The target is a transcription regulator PadR N-terminal domain-containing protein.

Target sequence: MSVGRNVDLGLLQLQVLWLLSKKKSCGYELMKELNALKKTSITQGVLYPVLAGLMRRELIRVSGKGTRGKKFYVVTALGKRELKRNCLEFLKTFAGVITDYKCSLCGCGK

Starting minibinder sequence: GEEEEEDEEILKELIKELAKLVKEFSKLFPKAKKGPSEKLEKKLMEILKKMVKLAQIMIELMEKNGDIDDEVITEILSVMFKFHFQQ

Predicted starting complex, target first:
Amino acid sequence: MSVGRNVDLGLLQLQVLWLLSKKKSCGYELMKELNALKKTSITQGVLYPVLAGLMRRELIRVSGKGTRGKKFYVVTALGKRELKRNCLEFLKTFAGVITDYKCSLCGCGK
Amino acid sequence: GEEEEEDEEILKELIKELAKLVKEFSKLFPKAKKGPSEKLEKKLMEILKKMVKLAQIMIELMEKNGDIDDEVITEILSVMFKFHFQQ
Repeated sequence: MSVGRNVDLGLLQLQVLWLLSKKKSCGYELMKELNALKKTSITQGVLYPVLAGLMRRELIRVSGKGTRGKKFYVVTALGKRELKRNCLEFLKTFAGVITDYKCSLCGCGK
Repeated sequence: GEEEEEDEEILKELIKELAKLVKEFSKLFPKAKKGPSEKLEKKLMEILKKMVKLAQIMIELMEKNGDIDDEVITEILSVMFKFHFQQ
């Protein structure tokens, strides 16, 4: 299951990017929201490598520091473009899977 | 422009239809897993065909319009995550 032509974000990376596109957040707030969405607990040891990877790709950046040096992350213009690209890829993959399923049922070819 | 606003309104309506179909699919799919049913499989195929048509139109509108509102993108992603997590 590989898409060799496109930069491929893992599902967790995409979820973090999406949450940040809705509002800037710190790591704690992201962890709370991710845990509310998933049946498994997301820890700091899982989340912070994801944030580091998104920062290395320049998809997010630090917006500023609040009290006690807490970092707030925001999505960049590049990150917003990546979200749009992933929307298109989702729709294309979705349509392709359905087409393959229809072909399997109708006996395409001869 | 006004054309882009009309396309965004169409996208919003298509997203609503897609979300409805995803919900219906998610309800019926577990029943199909429990045992063979030709009628249920035909119903699932009909839902999938509608989803293909909607997805193709949405792709065309999104590729036509390079500057799509963030709210539209967020709504599509919301449907995507619901579909993915319902699996």

All structures and binding outcomes here are computed predictions, not experimental measurements.

## Mutant 1: I59M and F81N

With I59M and F81N, the binder scores below the starting design, which remains the working design. Binder I59 originally rests against target L88, L91 and K92, and binder F81 against target L11, L14, Q15 and W18. The mutant cannot be placed reliably on the target. Trading a large ring for a small polar amide plausibly costs hydrophobic contact, although either substitution could be responsible.

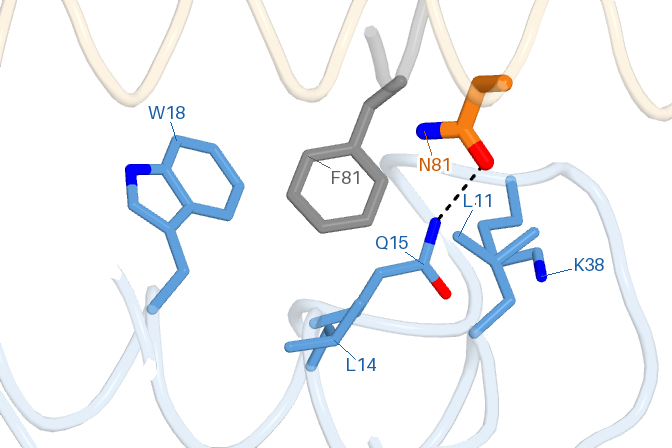
Binder F81N, with the old side chain in gray, the new one in orange, and target L11, L14, Q15, W18 and K38 in blue. Only one of the repeated predictions is pictured each time, with dashes for its possible hydrogen bonds; some don't hold up in repeat predictions, and the text doesn't count them.

## Mutant 2: L48F and M58L

The L48F and M58L mutant scores about level with the working design and is not kept. Binder position 48 still touches target I98 and Y101, and position 58 still touches target L91. Both sites appear to tolerate these hydrophobic exchanges, and contacts gained elsewhere bring no net benefit.

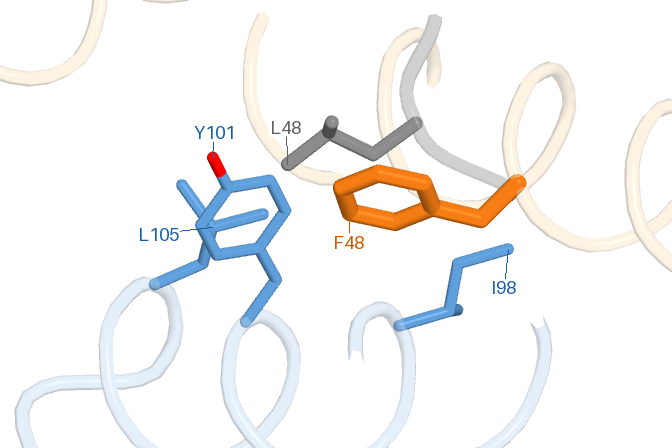
Binder L48F beside target I98, Y101 and L105.

## Mutant 3: V52L

V52L comes out ahead in the prediction and enters the working design. On the binder's second helix, valine contacts target I98, whereas leucine contacts target A95. Binder A55 also gains target F94, and binder S78 gains target W18, suggesting that the longer side chain helps the helices settle against the target.

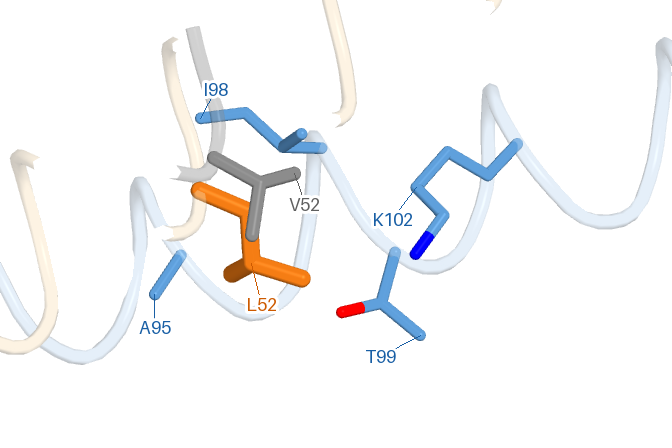
Binder V52L with target A95, I98, T99 and K102.

## Mutant 4: F81V and Q87L

Combining F81V with Q87L puts the mutant far behind in the prediction, and both are dropped. In the working design, binder F81 lies among target L11, L14, Q15, W18 and F90, while the binder's terminal Q87 has no consistent partner. No dependable complex is predicted for the mutant. Valine may be too short to fill the ring's place, though its effect is not isolated.

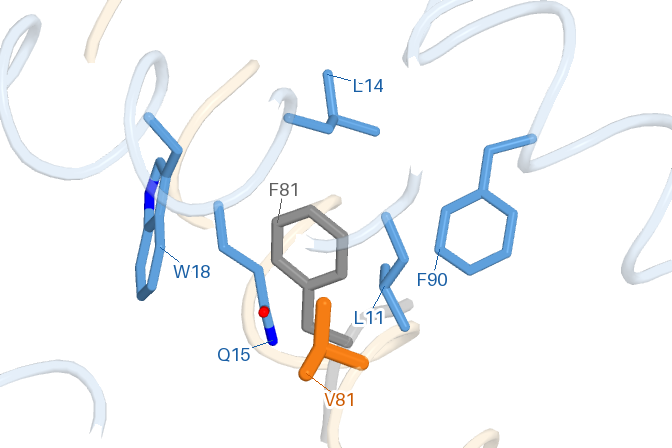
Binder F81V with target L11, L14, Q15, W18 and F90.

## Mutant 5: F25L and F85N

F25L with F85N scores above the working design and replaces it. Binder F85, late in the third helix, lies against target Q15, L37 and K38; asparagine instead forms a hydrogen bond to the backbone of target L37. A polar group may suit this spot. Binder position 25 has no lasting target contact with either side chain, but could contribute through the binder's own fold.

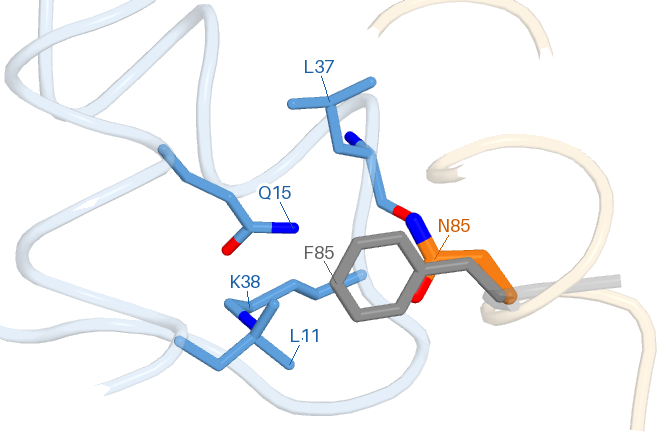
Binder F85N near target L11, Q15, L37 and K38.

## Mutant 6: L48F and A55P

The mutant carrying L48F and A55P comes out behind in the prediction and is set aside. Binder position 48 keeps target I98 but loses Y101 and K102, while binder position 55 shifts from target F94 to L91. Other contacts rearrange as well. Proline lacks the backbone hydrogen that a helix relies on, and L48F was tolerated in mutant 2, so distortion of the second helix is the likelier cause.

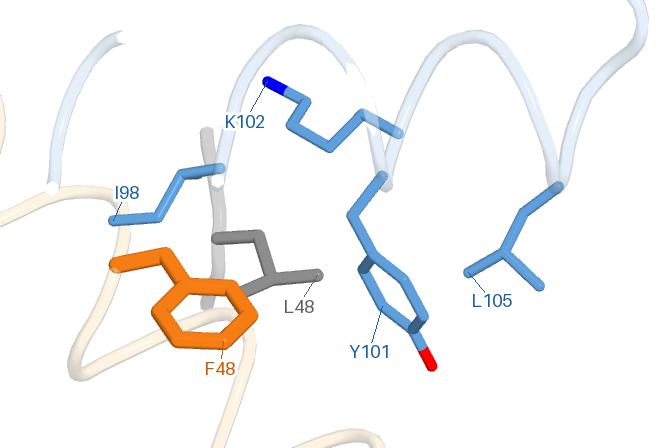
Binder L48F with target I98, Y101, K102 and L105.

## Mutant 7: L18Q and M80F

Together, L18Q and M80F score far below the working design, which stands. Binder L18 normally touches target F94, and binder M80 sits against target F90, L91 and F94. The mutant's placement is uncertain. A polar glutamine may suit this hydrophobic patch poorly, a rigid ring may crowd it, or both.

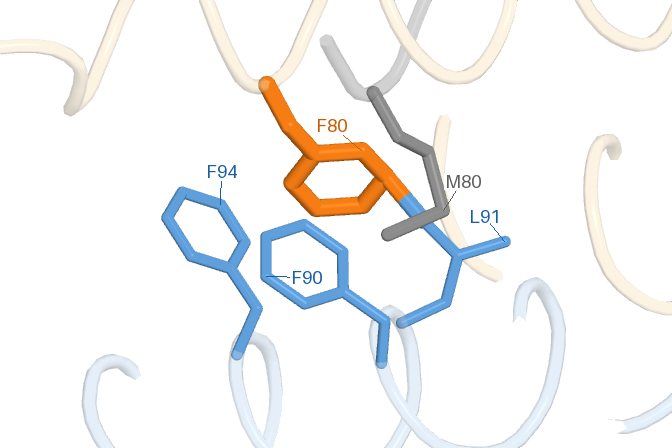
Binder M80F beside target F90, L91 and F94.

## Mutant 8: L18I and A55M

L18I and A55M leave the prediction essentially unchanged and are not carried forward. Binder A55 touches only target F94, whereas methionine also reaches L91, A95 and I98. However, binder positions 18 and 51 both lose target F94, so the gains and losses may cancel.

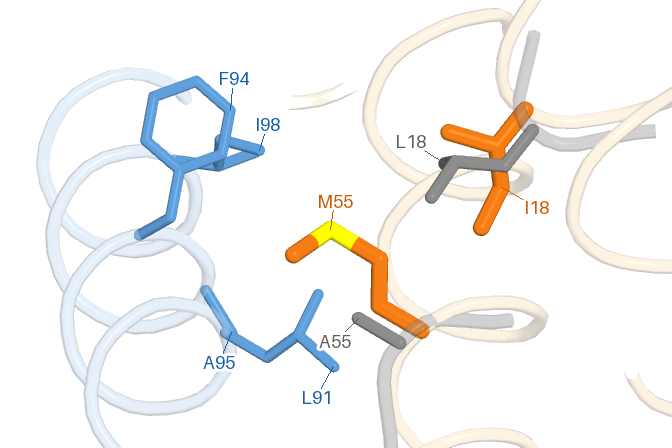
Binder A55M and L18I with target L91, F94, A95 and I98.

## Mutant 9: G35K

G35K scores on a par with the working design, so glycine stays. This binder loop position makes no persistent target contact as either residue, which probably explains why the added charge matters little.

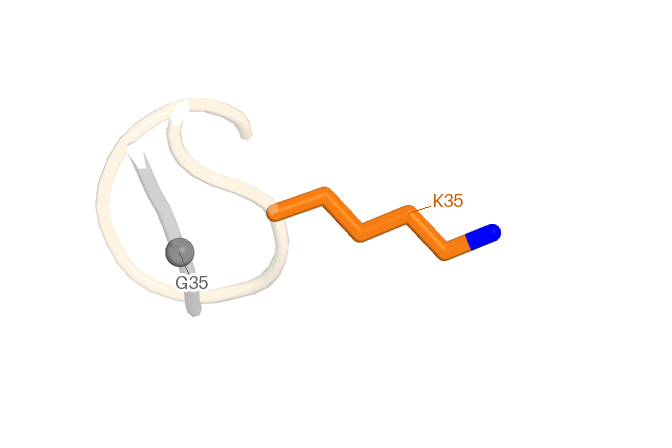
Binder G35K, with no target residue near enough to be drawn.

## Mutant 10: I73W and L77I

With I73W and L77I, the binder falls far behind in the prediction, and neither is retained. On the third helix, binder I73 meets target L83, K84 and C87, and binder L77 meets target W18, L83 and C87. The mutant yields no trustworthy arrangement. Bulky tryptophan, or isoleucine's branch close to the backbone, could disturb the fit at these adjoining sites.

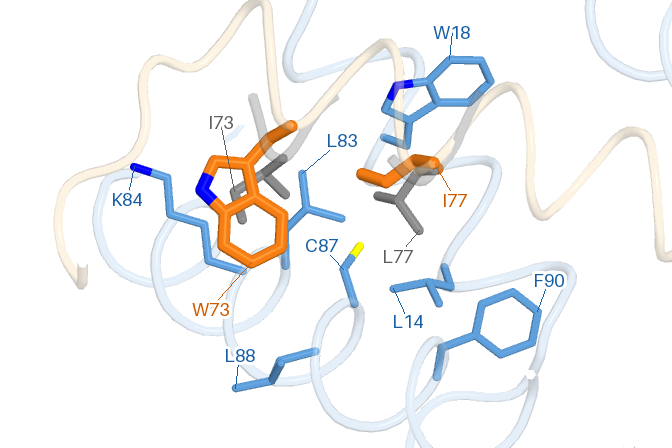
Binder L77I and I73W with target residues including W18, L83, K84 and C87.

## Mutant 11: M58R and I73F

M58R paired with I73F scores far below the working design and is discarded. Binder M58 had contacted target L91, and binder I73 target L83, K84 and C87, but the new contacts cannot be assigned with confidence. Arginine would bring a charge beside a hydrophobic residue, and phenylalanine again puts an aromatic ring at position 73. Either could be unfavorable.

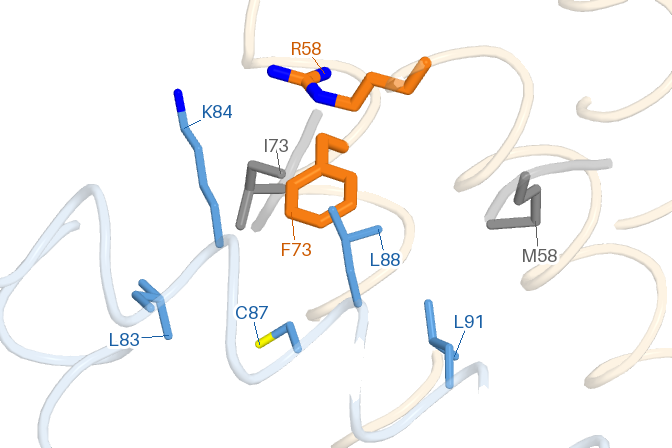
Binder I73F and M58R with target L83, K84, C87, L88 and L91.

## Mutant 12: M62L and F81M

The M62L and F81M mutant comes out behind in the prediction and is not adopted. Binder position 62 keeps target L88 but loses C87. Binder M81 holds target L14, Q15 and W18 but misses L11 and F90, and binder I73 loses target L83. Both replacements are hydrophobic, so the shortfall seems to lie in shape and reach.

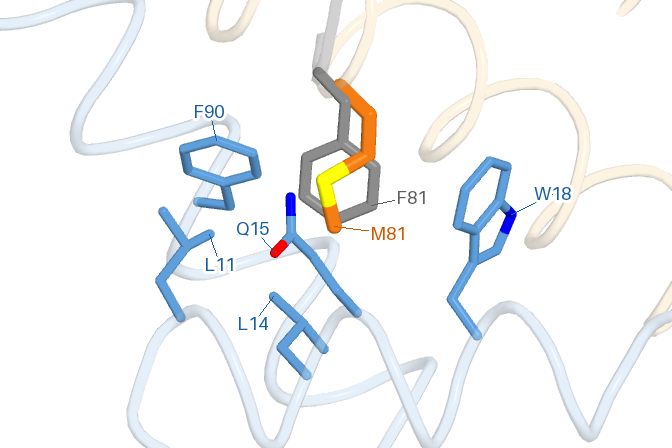
Binder F81M among target L11, L14, Q15, W18 and F90.

## Mutant 13: F81Y and F83W

Introducing F81Y and F83W gives a mutant that scores far below the working design, so both phenylalanines stay. Binder Y81 gains a hydrogen bond to the backbone of target Q15 but loses target L14 and F90. Binder position 83 touches target F94 before and after. Accommodating the hydroxyl may pull the ring from its hydrophobic neighbors, although the larger tryptophan may also contribute.

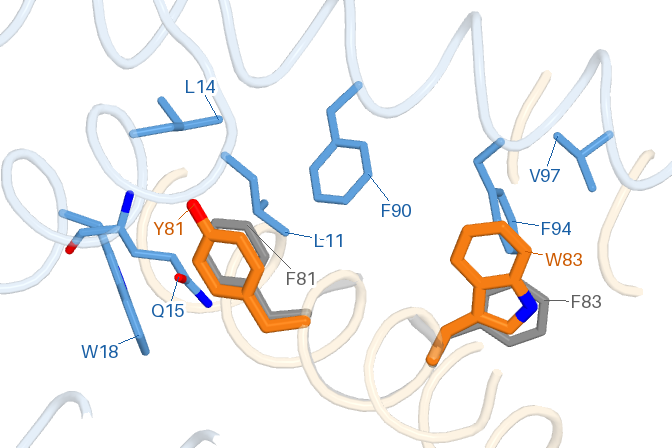
Binder F81Y and F83W with target L11, L14, Q15, W18, F90, F94 and V97.

## Mutant 14: I59M and D67M

I59M and D67M together come out far behind in the prediction and are dropped. Binder M59 retains target L91 and K92 but loses L88, and binder L77 loses target L83. Binder loop position 67 only grazes target K84 in either form. Looser packing and the removal of a negative charge near that lysine are both possible causes.

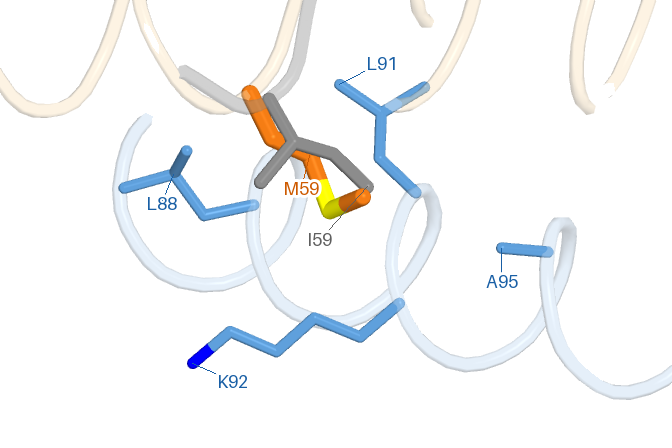
Binder I59M beside target L88, L91, K92 and A95.

## Mutant 15: F29L and M80L

The mutant with F29L and M80L scores far above the working design and takes its place. Binder position 29 gives up its contact with target Y101, while binder L80 keeps methionine's partners, target F90, L91 and F94. Nearby, binder F83 gains target V97 and I98. The substitutions may let the third helix seat more closely, but their contributions cannot be separated.

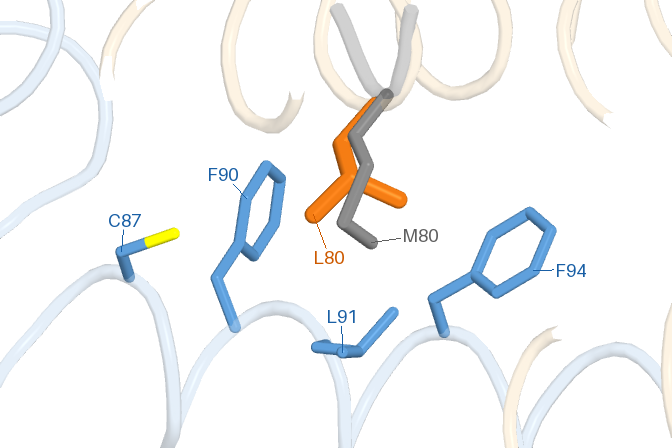
Binder M80L with target C87, F90, L91 and F94.

## Mutant 16: L48V and L77F

L48V with L77F scores below the working design and is not kept. Binder V48 holds target Y101 and K102 but loses I98, which binder L52 picks up. Binder F77 adds target L14 and F90 to the existing W18, L83 and C87. More contacts need not mean a better fit: the ring may crowd its site, or valine may be too short.

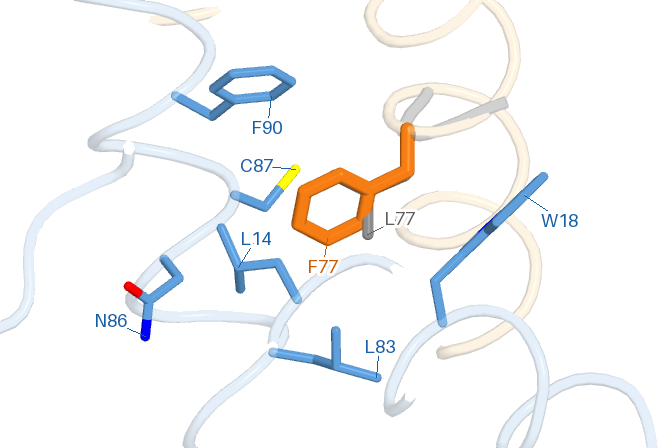
Binder L77F with target L14, W18, L83, N86, C87 and F90.

## Mutant 17: I68T and T74Y

With I68T and T74Y, the binder comes out ahead in the prediction, and both join the working design. Binder loop position 68 keeps its backbone hydrogen bond to target K84. Binder position 74 keeps its own to target W18 and still lies against W18 and K22. Tyrosine may cover these side chains more fully, but the unchanged partners do not explain the gain.

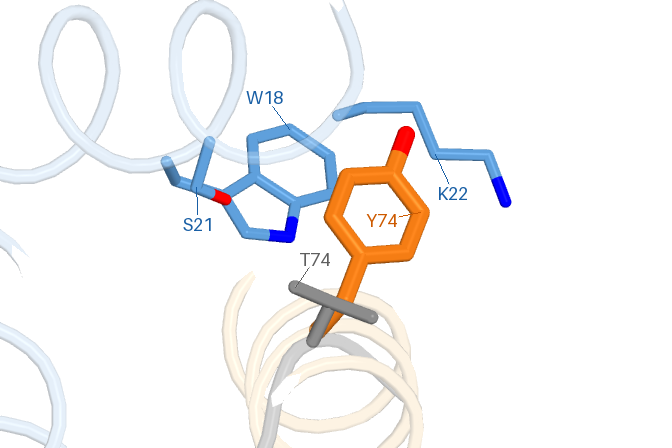
Binder T74Y beside target W18, S21 and K22.

## Mutant 18: I73F

On its own, I73F scores far below the working design, and isoleucine is retained. Binder F73 still touches target K84 and C87 but loses L83. This substitution alone is enough for a large setback. Together with mutants 10 and 11, it suggests that the site fits a compact aliphatic side chain better than an aromatic ring.

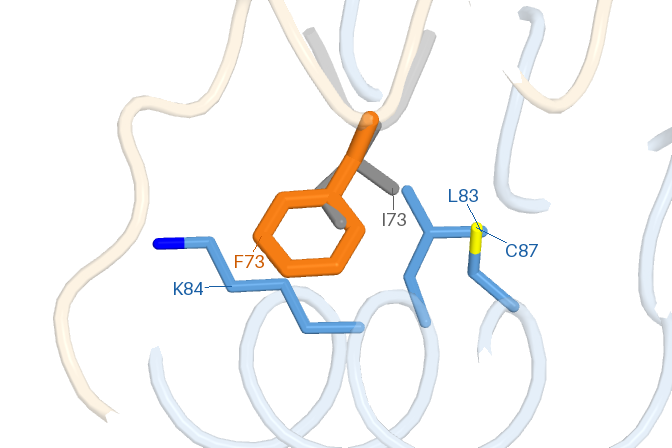
Binder I73F with target L83, K84 and C87.

## Final design and target preferences

The best design is mutant 17, which scores far above the starting design and has a confidently predicted interface. It carries F25L, F29L, V52L, I68T, T74Y, M80L and F85N.

Final sequence: GEEEEEDEEILKELIKELAKLVKELSKLLPKAKKGPSEKLEKKLMEILKKMLKLAQIMIELMEKNGDTDDEVIYEILSVLFKFHNQQ

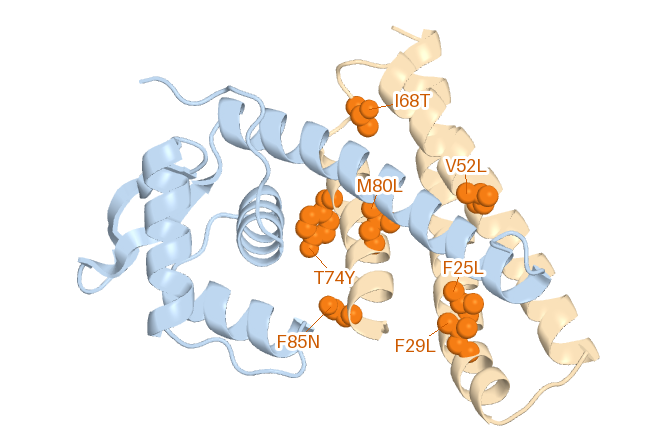
The final complex, with the target in pale blue, the binder in pale orange and side chains that differ from the start as orange spheres.

The predictions favor a closely fitted hydrophobic face on the binder's second and third helices. On the third, they favor isoleucine at 73 against target L83, K84 and C87, leucine at 77 against target W18, L83 and C87, and leucine at 80 against target F90, L91 and F94. Phenylalanine is preferred at 81, spanning target L11, L14, Q15, W18 and F90, and at 83, beside target F94, V97, I98 and Y101. On the second helix, binder L48, L52 and I59 supply aliphatic packing along the target stretch from L88 to K102.

Around this core, the modelled interface is more polar. Binder E63 forms a salt bridge with target K92, binder D67 with target K84, and binder D70 with target K80 and K84. Asparagine at binder position 85 and tyrosine at 74 both appear in favored mutants, though neither is tested alone.

The predictions argue most directly against an aromatic ring at binder position 73. Every mutant that replaces binder F81 or I59 also falls behind, always alongside a second substitution. On similarly paired evidence, they disfavor proline within the second helix and polar or charged residues at binder positions 18 and 58.